Designing a minibinder for a C-type lysozyme inhibitor domain-containing protein from Erythrobacteraceae

Target sequence: MTLIGCSSDPVEDNSTANESSPANEIPKKFHGVFDNSEAGCSFRYSDGRLTIYKDSIVFYESAGDVTGDVVREGDNRIQVSLNMQGEGDTWTDYRSYELSEDGQKLTIKTEDYEFEKIRCP

Starting binder: NERERLLQKYREAYEEFQRLEAEIEESGIEVSEEIERLVFRLRVQLNRRIAELAGGGPVNLGQFFESVEQIQRGLKYLRKLIDEAKAAKAAQ

Backbone model:
């Protein structure tokens, strides 16, 4: 009777070279609630509201989990890939998010368009 | 121009919405709370966005592209809910 398995490497693979921060998390400065306007921030049913968490973004009737690494482009700009779901569907999304220096405006860029939102109080 | 193209997208979405509303009425399906909510949401979104685009004041077109994508997903979902309700009715 012979055990079939060779010893496998028991240690977790340390494949990342980045030591500074979690590469797969959205930096805290981006976290929070954003909308198209102050009126949108106050409107319960605003379709322009989004909320950024460390590992996900919640939109109107959809949400996305961060997948892979968050690419940092300087101090105030990131690129994020999202595994999206909502209203009976799934898709992938790739977006750039850039904060103004005071952190109160968020510029969003997709392949097709670019627009701003403001941070909600 | 890009504003006119976007307005055309919204009007086409509104026409599809109207076709789906008519189908709900003609098919005699049970209208669930989910269908009612989605119809209300789509009507509000479409009416508001079309009025804003057609009104001639300044608009942020990127925000309207975001919103039309949300509307298009909602229409696809409404189509799915209608089909499921038709299937449920046919099974009775």
């Amino acid at each position: 009777m012979t055990l079939i398995g060779c010893s496998s490497d028991p240690v977790e693979d340390n494949s990342t070279a980045n030591e500074s921060s979690p590469a797969n998390e959205i930096p805290k400065k981006f976290h929070g609630v954003f909308d198209n306007s102050e009126a949108g921030c106050s409107f319960r049913y605003s379709d322009g509201r989004l909320t950024i968490y460390k590992d996900s973004i919640v939109f109107y009737e959809s949400a996305g989990d961060v997948t892979g690494d968050v690419v940092r482009e300087g101090d105030n700009r990131i690129q994020v890939s999202l595994n999206m779901q909502g209203e009976g569907d799934t898709w992938t999304d790739y977006r750039s998010y850039e904060l103004s220096e005071d952190g109160q405006k968020l510029t969003i860029k997709t392949e097709d368009y670019e627009f701003e939102k403001i941070r909600c109080p | 121009n890009e504003r006119e193209r976007l307005l055309q997208k919204y009007r086409e979405a509104y026409e599809e919405f109207q076709r789906l509303e008519a189908e709900i009425e003609e098919s005699g399906i049970e209208v669930s709370e989910e269908i009612e909510r989605l119809v209300f949401r789509l009507r509000v979104q479409l009416n508001r966005r079309i009025a804003e685009l057609a009104g001639g004041g300044p608009v942020n077109l990127g925000q309207f592209f975001e919103s039309v994508e949300q509307i298009q997903r909602g229409l696809k979902y409404l189509r799915k809910l209608i089909d499921e309700a038709k299937a449920a009715k046919a099974a009775q």

All structures and effects on binding here are computed rather than measured, and reflect how a prediction judges the interface.

1. Is replacing E with K at position 69, in the binder's third helix, likely to make it stickier toward the target? Yes, likely stickier. E69 hydrogen-bonds to the target's Y113 but sits near its D112, another negative charge. K69 gives up the bond, still rests against Y113 and probably helps by removing the repulsion. The binder's E66 also trades the target's K117 for R95 and gains a hydrogen bond to Y113, while two bonds to the target's D47 disappear. This variant becomes the parent sequence.

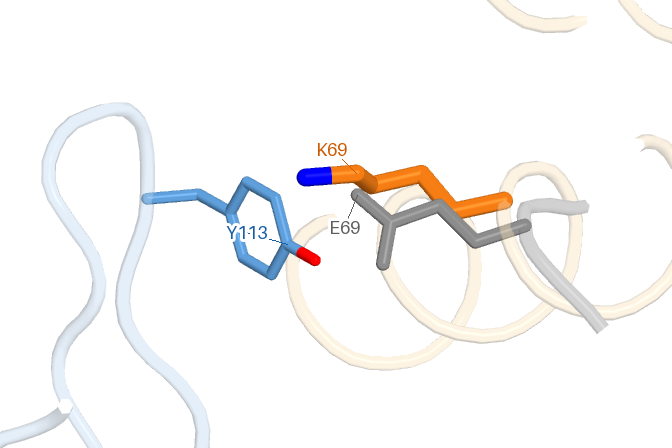
E to K at binder position 69 beside target Y113, with the old side chain gray, the new one orange and target residues blue. Here and below, any dashes link polar atoms that lie close in one sampled model; some don't hold up in repeat predictions, and the text doesn't count them.

2. Is K to S at position 69 neutral for binding? No, it is predicted to be detrimental. Serine seems too short to reach the target's Y113 as lysine does, and the binder's E66 loses its hold on that ring too. Avoiding a negative charge here is apparently not enough. K69 stays.

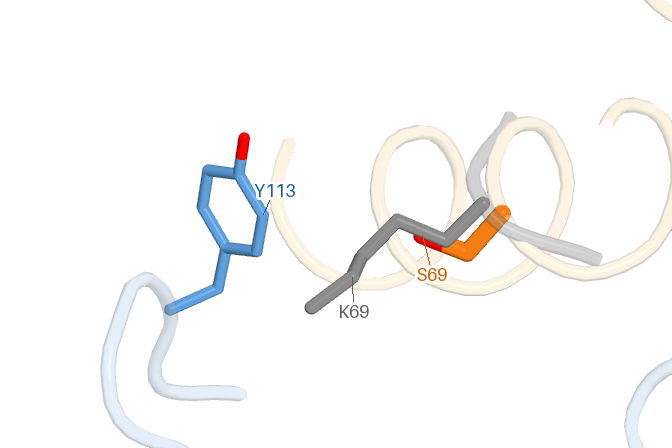
K to S at binder position 69, beside target Y113.

3. With Q to S at position 63 and R to I at position 73, both in the third helix, does the variant hold on as well as before? No, it is predicted to hold far less well. Q63 lies against the target's N36 and F115 and hydrogen-bonds to the E116 backbone, whereas S63 only grazes the first two. I73 keeps arginine's contact with the target's W91 and adds E61, G86 and E87, but the binder shifts and its R41 loses a salt bridge to E87. Neither replacement can be singled out, and both are dropped.

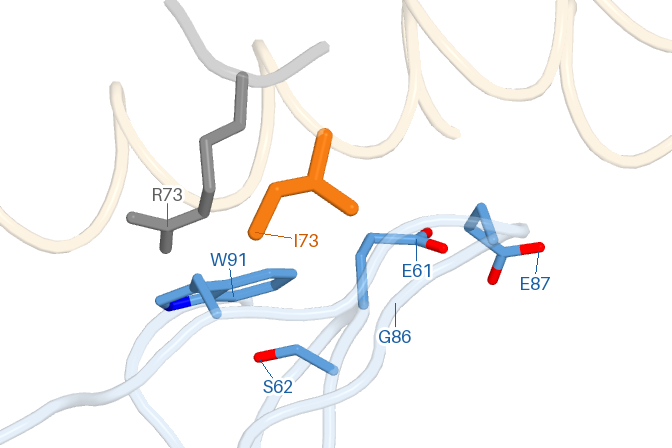
R to I at binder position 73, with target E61, S62, G86, E87 and W91.

4. With only R to K at position 73, is binding tightened or loosened? Loosened, by the look of the prediction. Lysine still touches the target's W91 and even adds a salt bridge to D89, so the contacts do not explain the loss. Arginine's broad, flat tip may suit the tryptophan ring better, and R73 is kept.

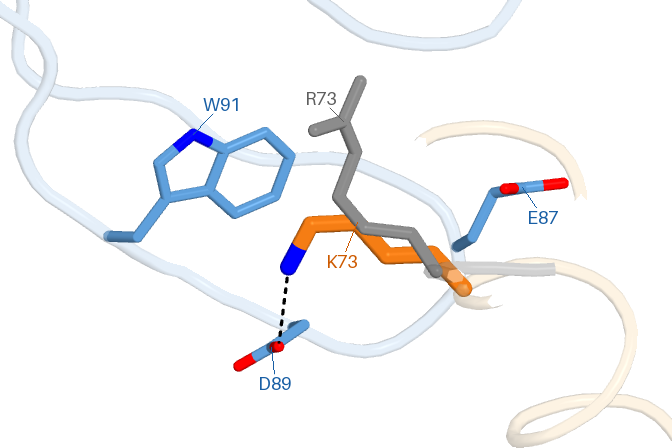
R to K at binder position 73, with target E87, D89 and W91.

5. Is G to R at position 74, also in the third helix, likely to make the binder stickier? No, likely far less sticky. Glycine just brushes the target's E87, while arginine forms a salt bridge with it and a hydrogen bond with Y60. However, the binder's R41 loses its own bridge to E87, which suggests that the new side chain displaces a useful partner. G74 remains.

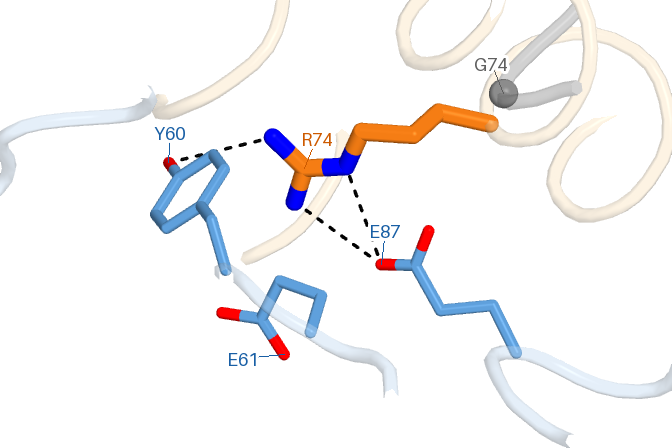
G to R at binder position 74, with target Y60, E61 and E87.

6. Is F to H at position 65, early in the third helix, a neutral change? No, it is predicted to be beneficial. Both rings lie against the target's Y113, so the contacts offer no clear reason. A smaller, more polar ring may simply fit this spot better. The parent sequence now carries H65 and K69.

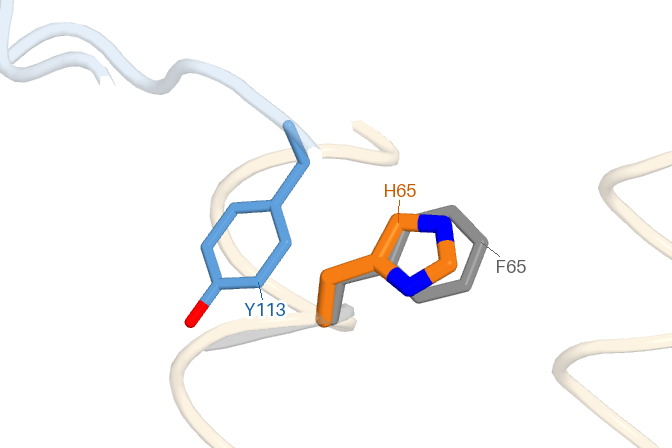
F to H at binder position 65, beside target Y113.

7. With E to S at neighboring position 66, does the variant hold on as well as before? No, its predicted grip is much weaker. E66 makes a salt bridge with the target's R95, hydrogen-bonds to Y113 and touches F115. Serine touches both rings but makes neither polar link, so the acidic group is probably what matters. E66 is retained.

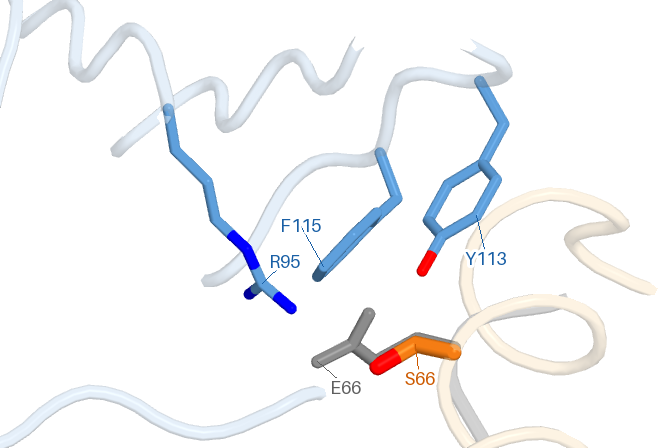
E to S at binder position 66, with target R95, Y113 and F115.

8. With E to L at position 66 and Y to R at position 77, farther along the same helix, is binding tightened or loosened? Greatly loosened, according to the prediction. Leucine keeps only the contact with the target's F115, losing the links to R95 and Y113. Y77 covers the target's E87 and G88, but arginine reaches only E87. Losing the acid again fits the result, though either replacement could contribute, and neither is kept.

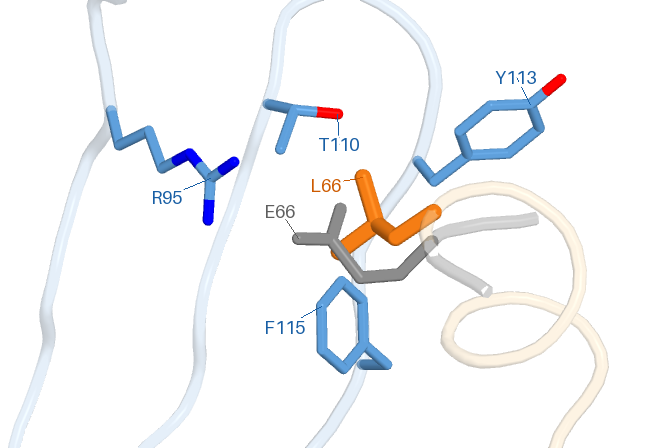
E to L at binder position 66, with target R95, T110, Y113 and F115.

9. Are R to H at position 41, in the second helix, and E to H at position 66 likely to make the binder stickier? No, likely far less sticky. In the parent sequence, R41 bridges to the target's E61 and E87, and E66 to its R95. Histidine, mostly uncharged, is a poor substitute for either. The variant has no reliably predicted placement, so its contacts cannot be read, and it is discarded.

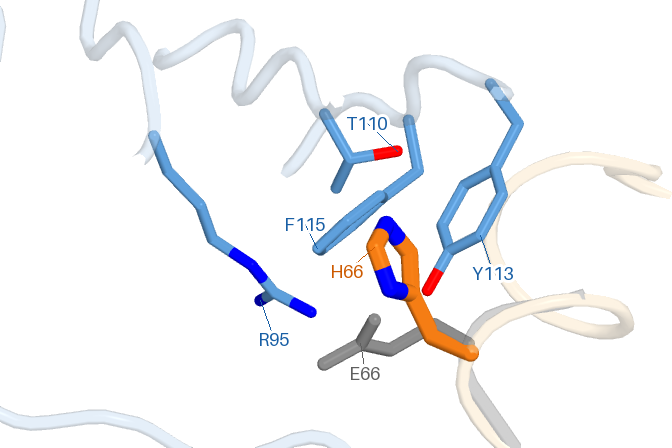
E to H at binder position 66, laid onto the parent's pose, with target R95, T110, Y113 and F115.

10. Is E to D at position 66 neutral for binding? Yes, it is predicted to be about neutral. The shorter acid preserves the salt bridge to the target's R95 and the hydrogen bond to Y113, and nestles against Y113 and F115. Charge thus seems more important here than length. With no clear gain, the parent sequence keeps E66.

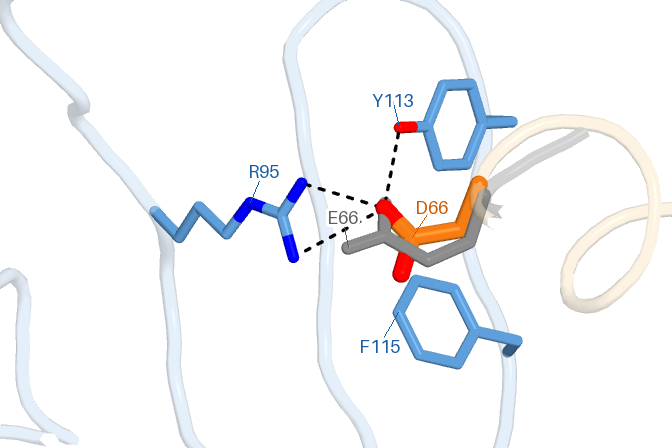
E to D at binder position 66, with target R95, Y113 and F115.

11. With Q to E at position 63, does the variant hold on as well as before? Yes, about as well in the prediction. Glutamate stays against the target's N36 but loses glutamine's hydrogen bond to the E116 backbone, which suggests that this bond is dispensable. The parent sequence is unchanged.

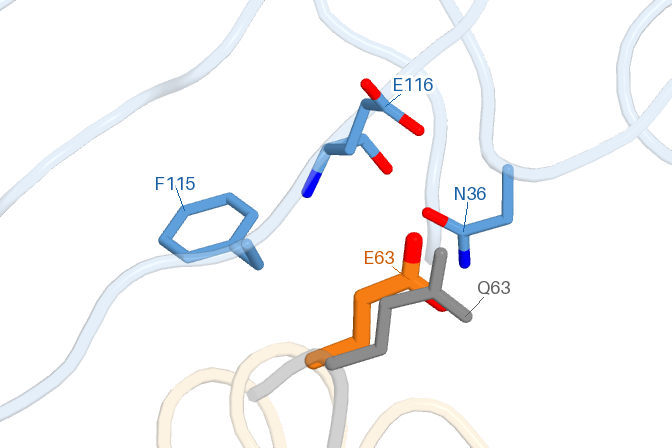
Q to E at binder position 63, with target N36, F115 and E116.

12. With H to E at position 65 and K to R at position 80, late in the third helix, is binding tightened or loosened? Sharply loosened, the prediction suggests. E65 still meets the target's Y113, and R80 loses only lysine's faint touch on the target's G88. These small differences do not account for the drop. An acid may be a poor stand-in for a ring at 65, but that effect is not isolated. Both replacements are left behind.

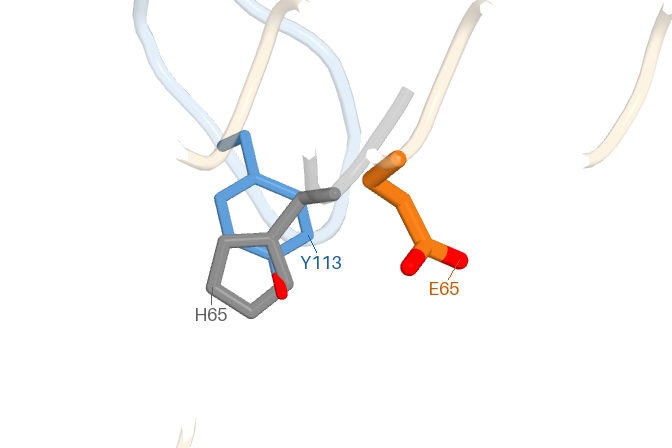
H to E at binder position 65, beside target Y113.

13. Is R to F at position 41 likely to make the binder stickier? No, likely much less sticky. Phenylalanine lies against the target's Y60, as arginine does, and also D47, but it cannot form the salt bridges to E61 and E87. The binder's Q45 and Q70 also lose their contacts with D47 and Y60, respectively. This acidic patch appears to need a positive charge, and R41 stays.

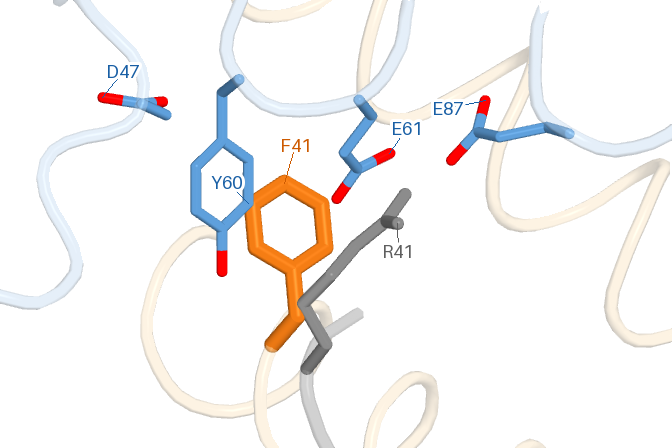
R to F at binder position 41, with target D47, Y60, E61 and E87.

14. Is E to A at position 4, together with E to D at position 66, a neutral change? Yes, it is expected to be roughly neutral. Position 4, in the first helix, has no lasting contact with the target in either form. D66 again holds the target's R95 and Y113, and the outcome matches that of D66 alone. Neither replacement is adopted.

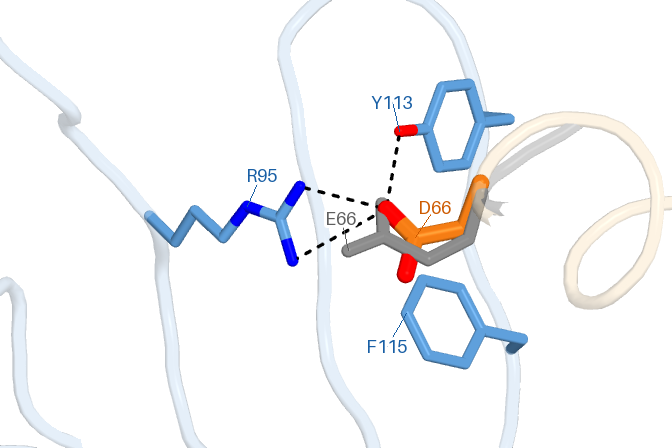
E to D at binder position 66, with target R95, Y113 and F115.

15. With L to S at position 38, in the second helix, and G to R at position 62, in the third, does the variant hold on as well as before? No, it is predicted to fare far worse. L38 only skims the target's E87, and G62 its Y113, E114 and F115. No dependable bound arrangement emerges for the variant. Arginine may crowd the target, or serine may weaken the binder's own packing, but the two cannot be separated. The parent sequence stands.

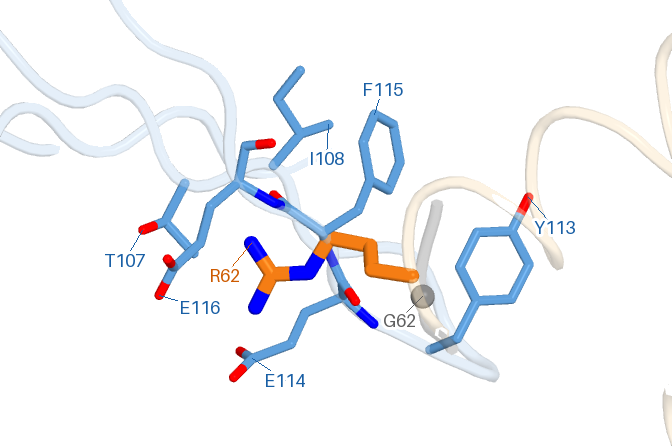
G to R at binder position 62, laid onto the parent's pose, with target T107, I108, Y113, E114, F115 and E116.

16. With Q to K at position 45, in the second helix, and Q to R at position 70, in the third, is binding tightened or loosened? Seemingly neither, as modelled. K45 turns a hydrogen bond with the target's D47 into a salt bridge. R70 leaves the target's Y60 to bond with the D47 backbone and bridge to E61. Meanwhile the binder's R49 loses its bridge to D47, so gains and losses may cancel. Both glutamines are kept.

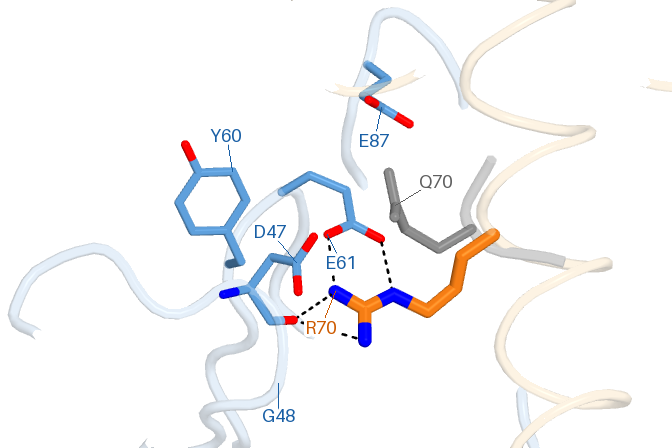
Q to R at binder position 70, with target D47, G48, Y60, E61 and E87.

17. Are Q to E at position 63 and E to D at position 66, made together, likely to make the binder stickier? Yes, likely stickier. E63 gives up the bond to the target's E116 backbone but now hydrogen-bonds to N36 and rests on F115. D66 keeps the links to R95 and Y113 and sits against both Y113 and F115. Each replacement is about neutral alone, so the benefit seems to come from the pairing, perhaps because the shorter acid lets E63 settle one helical turn away. Both are carried forward.

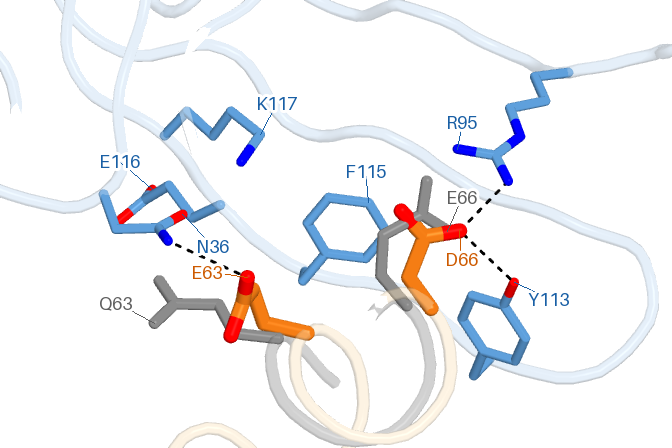
Q to E at binder position 63 and E to D at position 66, with target N36, R95, Y113, F115, E116 and K117.

The best design is variant 17, which differs from the start by E63, H65, D66 and K69. Its interface is confidently modelled, and it is predicted to bind far better than the starting binder.

Final binder: NERERLLQKYREAYEEFQRLEAEIEESGIEVSEEIERLVFRLRVQLNRRIAELAGGGPVNLGEFHDSVKQIQRGLKYLRKLIDEAKAAKAAQ

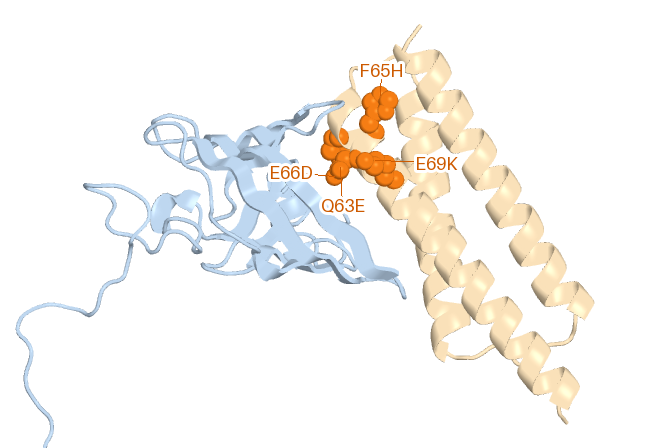
The whole final complex, with the target pale blue, the binder pale orange and side chains that differ from the start as orange spheres.

For this target, the predictions favor a binder whose third helix presents an acid at 66 to the target's R95 and Y113, best as D paired with E63 beside the target's N36 and F115. Around that same Y113, they favor histidine at binder position 65 and lysine at 69. Toward the target's acidic loops, they favor the binder's R41 for E61 and E87, with R73 against the target's W91 and a small G74 alongside. The binder's Q45, R48 and R49 engage the target's D47, while its Q70, K76 and Y77 meet Y60, D89 and the E87 to G88 loop, though none of these is tested alone.

The predictions argue against removing the charge at 41 or 66, placing an acid or a short side chain at 69, using lysine at 73 and putting arginine at 74. They do not reward extra salt bridges as such, particularly when a new one takes a target residue from an existing partner.